The target is the protein translation factor SUI1 homolog from Liliopsida.

Target sequence: MSDLDVQVPTAFDPFAEANAEDSGAGAGSKNYVHVRVQQRNGRKSLTTVQGLKKDYSYNKILKDLKKEFCCNGTVVQDPELGQVIQLQGDQRKNVATFLVQAGLAKKESIKIHGF

Starting nanobody binder, numbered sequentially: ELQLVESGGGLVQAGGSLTVSCAASGFTSVSLPEGWSRQAPGKERELVAGINIVGVTYYADTVKGRFTISRDNAKNTLYLQMNSLKPEDTAMYYCARKAFIRGSVIARWYWGQGTQVTVSG

Here is the predicted structure of the unmutated complex.
Amino acid sequence: MSDLDVQVPTAFDPFAEANAEDSGAGAGSKNYVHVRVQQRNGRKSLTTVQGLKKDYSYNKILKDLKKEFCCNGTVVQDPELGQVIQLQGDQRKNVATFLVQAGLAKKESIKIHGF
Amino acid sequence: ELQLVESGGGLVQAGGSLTVSCAASGFTSVSLPEGWSRQAPGKERELVAGINIVGVTYYADTVKGRFTISRDNAKNTLYLQMNSLKPEDTAMYYCARKAFIRGSVIARWYWGQGTQVTVSG
Repeated sequence: MSDLDVQVPTAFDPFAEANAEDSGAGAGSKNYVHVRVQQRNGRKSLTTVQGLKKDYSYNKILKDLKKEFCCNGTVVQDPELGQVIQLQGDQRKNVATFLVQAGLAKKESIKIHGF
Repeated sequence: ELQLVESGGGLVQAGGSLTVSCAASGFTSVSLPEGWSRQAPGKERELVAGINIVGVTYYADTVKGRFTISRDNAKNTLYLQMNSLKPEDTAMYYCARKAFIRGSVIARWYWGQGTQVTVSG
């Protein structure tokens, strides 16, 4: 139902270029967000999200993911990886789309793994 | 019905301050990035400020240090505090919110109708 013919300006996205990387000269290292699916024995898959910027609120991101995709999830602490978001089910596509559209990661910085 | 309603515009003297706000209603999806744009007479609409779900902000160079974007989640309201206003800040100010279309993973920007800010002097 179009209430008018107004089109949104083509370039209104203040977060189109993610500011996740250092603004420095490129030390050459890149931080990727890894989205993995794994199957626990005998049952349902689990999607994990690792590598979001450490200063982001993982609990806020989890809350919004759960609300938008109607799934269960938690944030866990991993001794080597830090905070990891876990979601019930295969949420790889949903998470990747959400992270890009919310301006939390660039599409090119997301690595999707799993079966 | 999805609505974004701006308010708080008006006439202010140069060097003064003004807060504009944007109340959202009818949205059932989470709010992705939100922001403000403005359009001066005879000019194209330009992005002014943005804020995402984790509080990361963006400001156009022309307003950095003078404008502050913020959000009150309990009131579902977006704010723009404008300080040290200049005549060049005179424009219609529009709020915008990015959200998924209900029942899909397609996202789009929704816009308000705008509130006029006029800076004299």

All structures and binding outcomes described here are computed predictions, not measurements.

The first candidate carries p.Ile53Thr in CDR2, where isoleucine rests against target Phe98 and Leu104. This binder is predicted to be a far weaker hit than the starting sequence, which remains the working design. No reliable binding pose emerges, probably because the smaller, polar threonine covers this hydrophobic patch poorly.

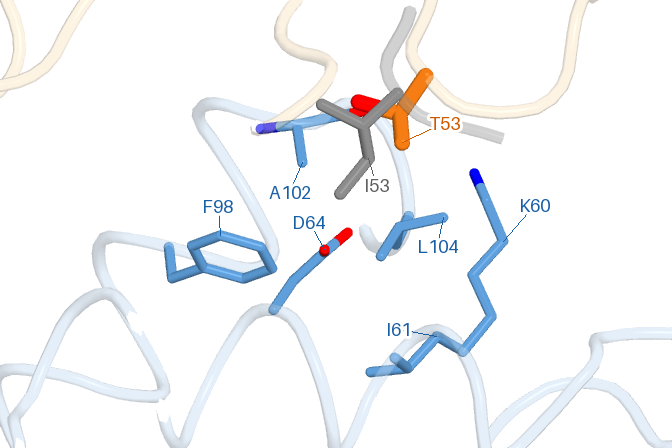
The p.Ile53Thr site, with the old side chain gray, the new one orange, and target residues including Phe98 and Leu104 blue. These views use one predicted model apiece and draw its polar contacts as dashes; the text counts only contacts that most of the models share.

In CDR3, p.Trp109Tyr replaces a tryptophan that touches target Phe12, Asp13 and Pro14. The edit is predicted to make the binder neither tighter nor looser and is not kept. Tyrosine contacts only Phe12, suggesting that the larger ring system is dispensable.

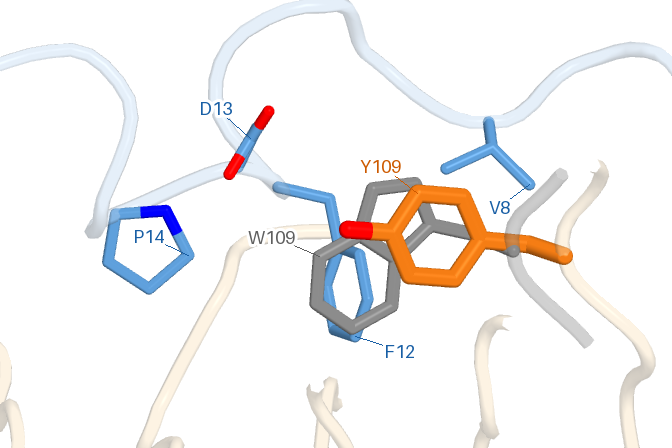
The p.Trp109Tyr site with target Phe12, Asp13 and Pro14.

The edit p.Lys98Ser removes a CDR3 lysine that forms a salt bridge with target Asp13 and hydrogen bonds with the backbone and side chain of target Gln101. When it enters the working design, predicted binding declines sharply, so lysine stays. The complex cannot be modelled with confidence; serine is probably too short to reach these partners.

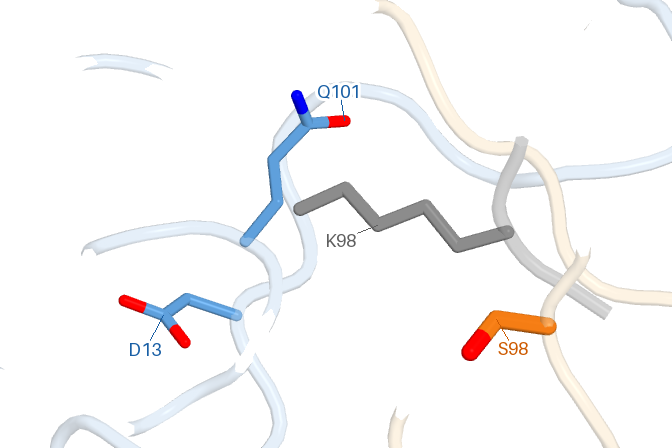
The p.Lys98Ser site with target Asp13 and Gln101.

At the same position, p.Lys98Gln offers target Asp13 and Gln101 a longer, neutral side chain. This candidate is a far weaker predicted hit than the working design and is discarded. Its pose is also unresolved, suggesting that polarity cannot substitute for lysine's reach and charged tip.

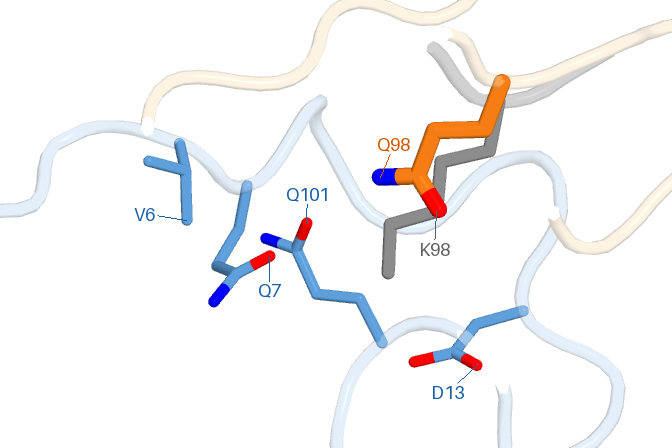
The p.Lys98Gln site with target Gln7, Asp13 and Gln101.

In CDR1, p.Pro33Ala replaces a proline lying against target Phe15 and Ala102. The edit is predicted to make the binder tighter and joins the working design. Alanine keeps only the Phe15 contact, while binder Ser29 gains a hydrogen bond to target Glu68. Releasing proline's backbone constraint may let the loop settle more favorably.

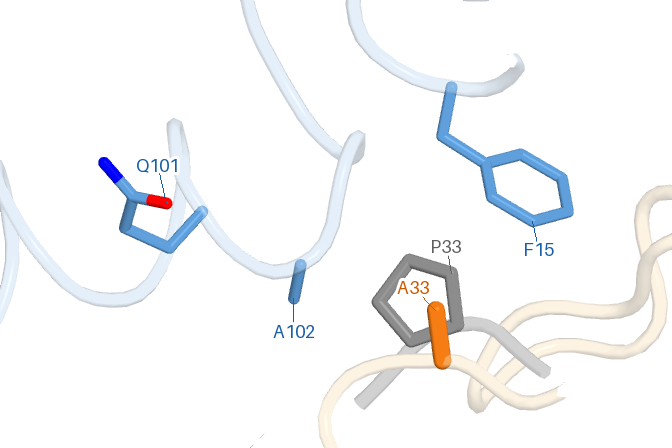
The p.Pro33Ala site with target Phe15, Gln101 and Ala102.

The pair p.Val56Pro/p.Lys98Gln changes a CDR2 valine that grazes target Phe15 and Tyr56, along with the lysine that engages target Asp13 and Gln101. When both are introduced, predicted binding declines steeply, and neither is kept. No dependable pose results. The lysine edit was damaging alone and could explain the loss, leaving proline's effect unknown.

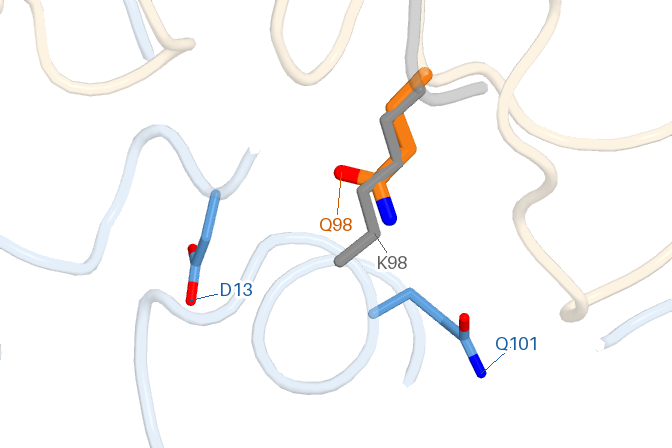
The p.Lys98Gln edit of this pair, with target Asp13 and Gln101.

The edit p.Ile53Glu puts an acidic side chain where isoleucine now contacts target Ile61, Phe98 and Leu104. The resulting binder is predicted to be a far weaker hit and is dropped. It cannot be placed reliably on the target. Burying a charge is probably costly, and together with threonine, glutamate points to a need for nonpolar bulk here.

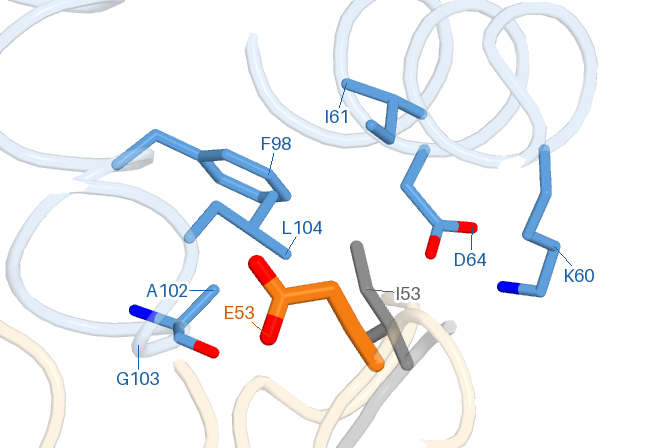
The p.Ile53Glu variant laid onto the working design's pose, with target Ile61, Phe98 and Leu104.

In p.Val54Asp/p.Tyr110His, the CDR2 valine sits against target Tyr56, Ile61 and Leu104, whereas the CDR3 tyrosine has no consistent target contact. The pair is expected to make the binder much looser and is not adopted. The pose is uncertain. Aspartate in a hydrophobic site is the likelier cause, although neither edit is tested alone.

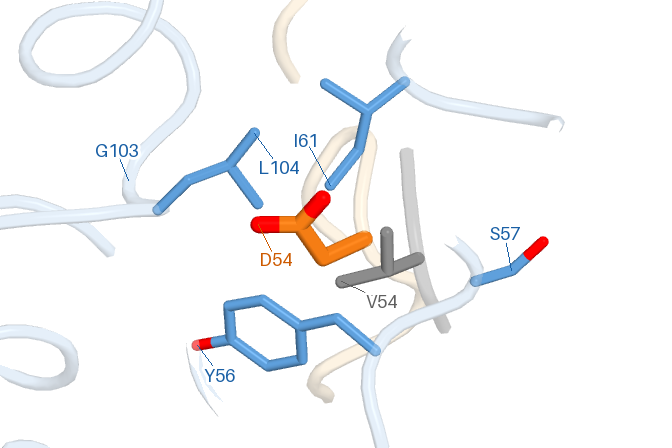
The p.Val54Asp edit laid onto the working design's pose, with target Tyr56, Ile61 and Leu104.

The edit p.Val56Tyr enlarges the CDR2 residue that only brushes target Phe15 and Tyr56. When it is introduced, predicted binding holds steady, and the working design keeps valine. The new tyrosine hydrogen-bonds to target Asp55 and leans on target Tyr56, while binder Trp111 reaches target Pro9. These added contacts bring no evident benefit.

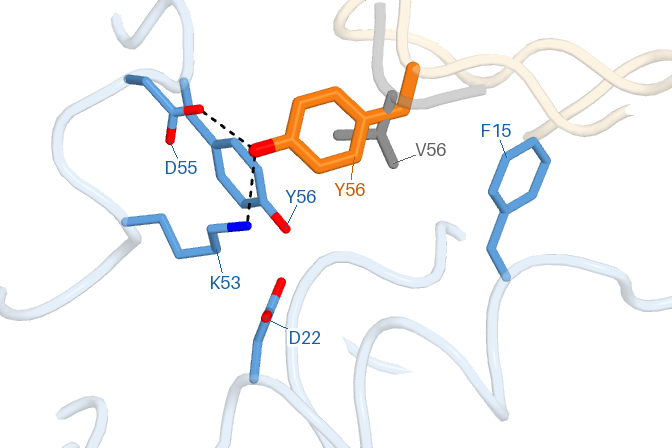
The binder's p.Val56Tyr site with target Phe15, Asp55 and Tyr56.

The pair p.Ala33Ile/p.Trp109Val enlarges the CDR1 residue on target Phe15 and shrinks the CDR3 residue on target Asp13 and Pro14. This binder is a stronger predicted hit and becomes the working design. Both positions keep those partners, but the pose shifts. Binder Ile53, Val56 and Tyr58 gain contacts with target Asp64, Tyr56 and Ala18, respectively. Binder Ser29 loses its hydrogen bond, and binder Asn52 and Tyr58 leave target Phe15 and Pro14. The branched side chains may fit this target loop better, but neither edit can be credited separately.

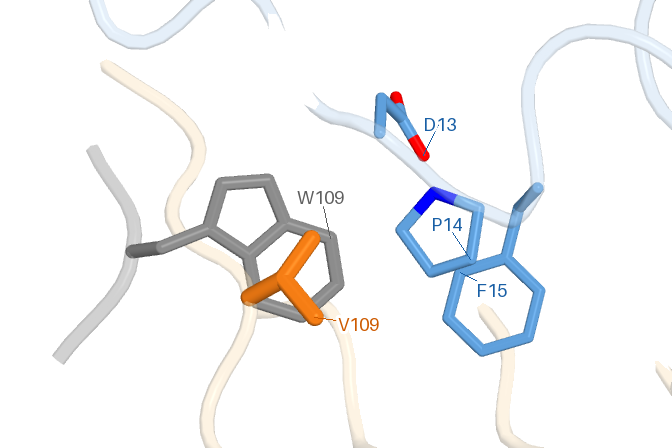
The p.Trp109Val site with target Asp13, Pro14 and Phe15.

In CDR3, p.Val105Leu lengthens a side chain touching target Phe69 and Thr97. The edit is predicted to make the binder tighter and is carried forward. Leucine keeps both contacts and also reaches target Lys93 and Asn94, probably filling the space along these helices better. As the pose shifts, binder Ile33 and Leu47 meet target Phe12, and binder Asn52 regains target Phe15. Binder Val56 and Tyr58 give up their recently gained contacts, and Lys98 loses its salt bridge, which suggests that the bridge is not essential.

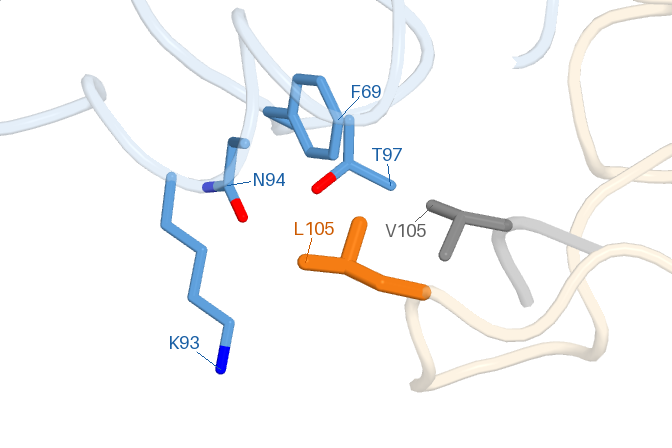
The p.Val105Leu site with target Phe69, Lys93, Asn94 and Thr97.

Within CDR2, p.Ile51Pro/p.Tyr58Glu replaces an isoleucine that skims target Phe15 and a tyrosine resting on target Pro14 and Phe15. When the pair is introduced, predicted binding falls markedly, and the working design stands. No convincing pose is found. Proline may distort the backbone, and glutamate may suit the nonpolar surface poorly; their effects cannot be separated.

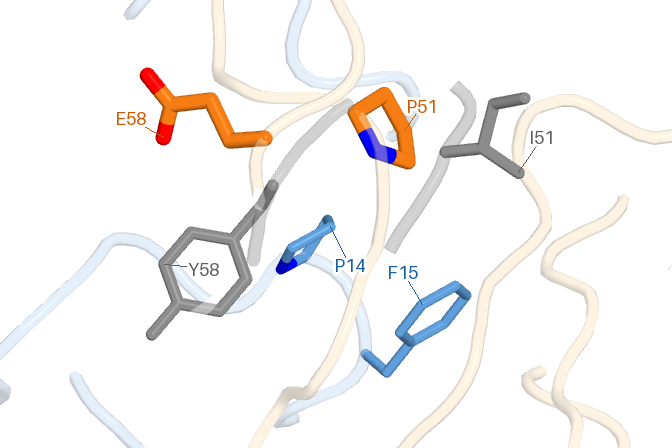
The p.Ile51Pro/p.Tyr58Glu sites with target Pro14 and Phe15.

The edit p.Leu105Phe places an aromatic ring where leucine meets target Phe69, Lys93, Asn94 and Thr97. This candidate is predicted to be a weaker hit, so leucine stays. Phenylalanine retains only Phe69 and Asn94, although binder Val56 regains target Tyr56. With leucine ahead of both valine and phenylalanine, shape appears to matter more than sheer size.

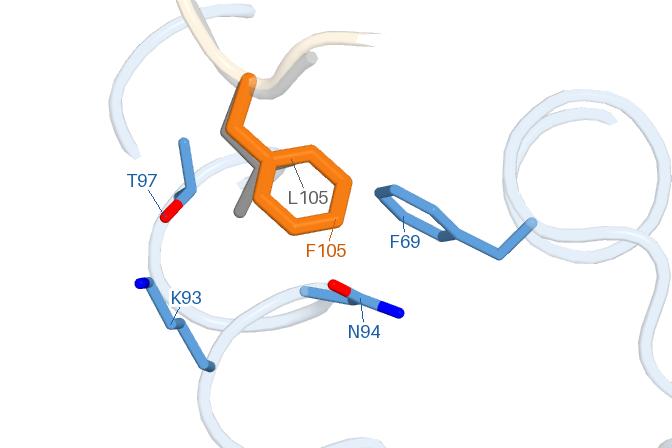
The p.Leu105Phe site with target Phe69, Lys93, Asn94 and Thr97.

In CDR3, p.Arg108Lys exchanges a basic residue that makes no lasting contact with the target. The edit is expected to leave the binder neither tighter nor looser and is not retained. Lysine likewise finds no steady partner, though binder Val56 picks up target Tyr56. The charge-preserving swap is probably tolerated because this side chain contributes little to the interface.

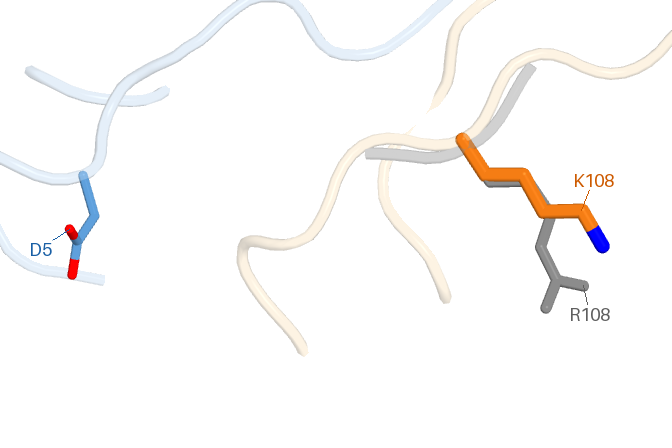
The p.Arg108Lys site with target Asp5.

The pair p.Tyr58Trp/p.Phe100His alters the CDR2 tyrosine on target Pro14 and Phe15 and a CDR3 phenylalanine set against target Glu68, Thr97, Phe98 and Gln101. When both enter the working design, predicted binding declines, and they are set aside. In a shifted pose, tryptophan touches target Phe15, Ala18 and Asn19, while histidine hydrogen-bonds to Glu68 and Gln101 but leaves Thr97 and Phe98. Binder Lys98 recovers its salt bridge, yet binder Ile33 and Leu47 lose target Phe12. The polar gains may not repay the lost packing, though neither edit is isolated.

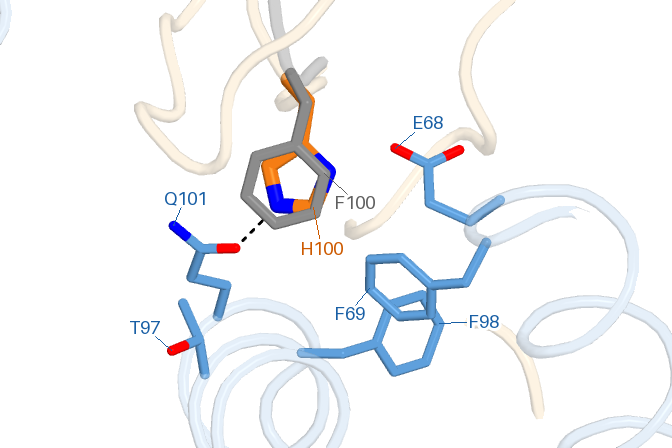
The p.Phe100His site with target Glu68, Thr97, Phe98 and Gln101.

In p.Phe100Asn/p.Arg108Lys, a small amide replaces that same ring on the target helices, alongside the swap of the unengaged arginine. This binder is a far weaker predicted hit and is not kept. Asparagine makes only a hydrogen bond to target Glu68, and the pose moves, taking binder Ile33 off target Phe12 and Pro14. Because p.Arg108Lys alone changes little, losing the phenylalanine is the probable cause.

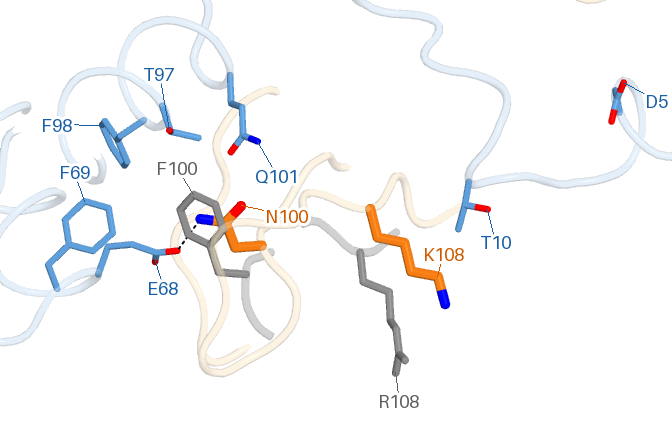
The p.Phe100Asn/p.Arg108Lys sites with target residues including Asp5, Glu68, Phe98 and Gln101.

The best design overall carries p.Pro33Ile/p.Val105Leu/p.Trp109Val. It has a confidently modelled interface and is predicted to bind far better than the starting nanobody.

Final sequence: ELQLVESGGGLVQAGGSLTVSCAASGFTSVSLIEGWSRQAPGKERELVAGINIVGVTYYADTVKGRFTISRDNAKNTLYLQMNSLKPEDTAMYYCARKAFIRGSLIARVYWGQGTQVTVSG

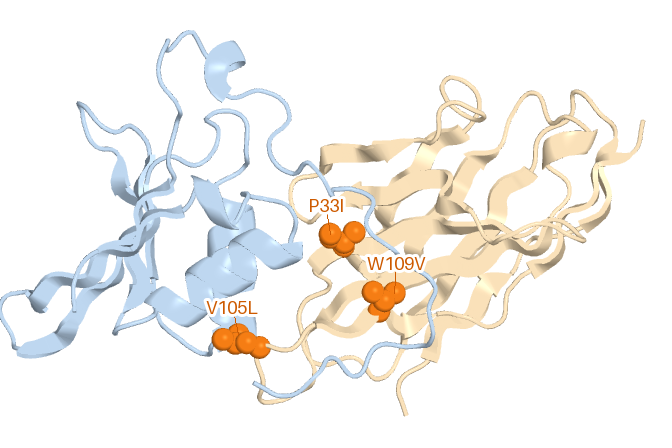
The final complex, with the target pale blue, the binder pale orange, and side chains that differ from the start as orange spheres.

The predictions favor a binder that covers the target's helices and adjoining loops with well-fitted nonpolar side chains. Binder Ile53 and Val54 occupy the patch around target Ile61 and Leu104, binder Phe100 lays a hydrophobic ring against target Thr97 and Phe98, and leucine best suits binder position 105, beside target Phe69. Binder Val30 and Leu32 also contact the helices but are not varied. The favored polar anchor is binder Lys98, hydrogen-bonded to target Gln101. Along the target loop from Phe12 to Phe15, binder Ile33 and Val109 are favored as a pair.

The predictions disfavor polar or acidic residues at binder position 53, shorter neutral replacements for Lys98, and phenylalanine at 105. Paired edits also argue against polar residues at 100 and, less directly, acids at 54 or 58 and proline at 51. Extra hydrogen bonds are not expected to help when they come at the cost of hydrophobic packing.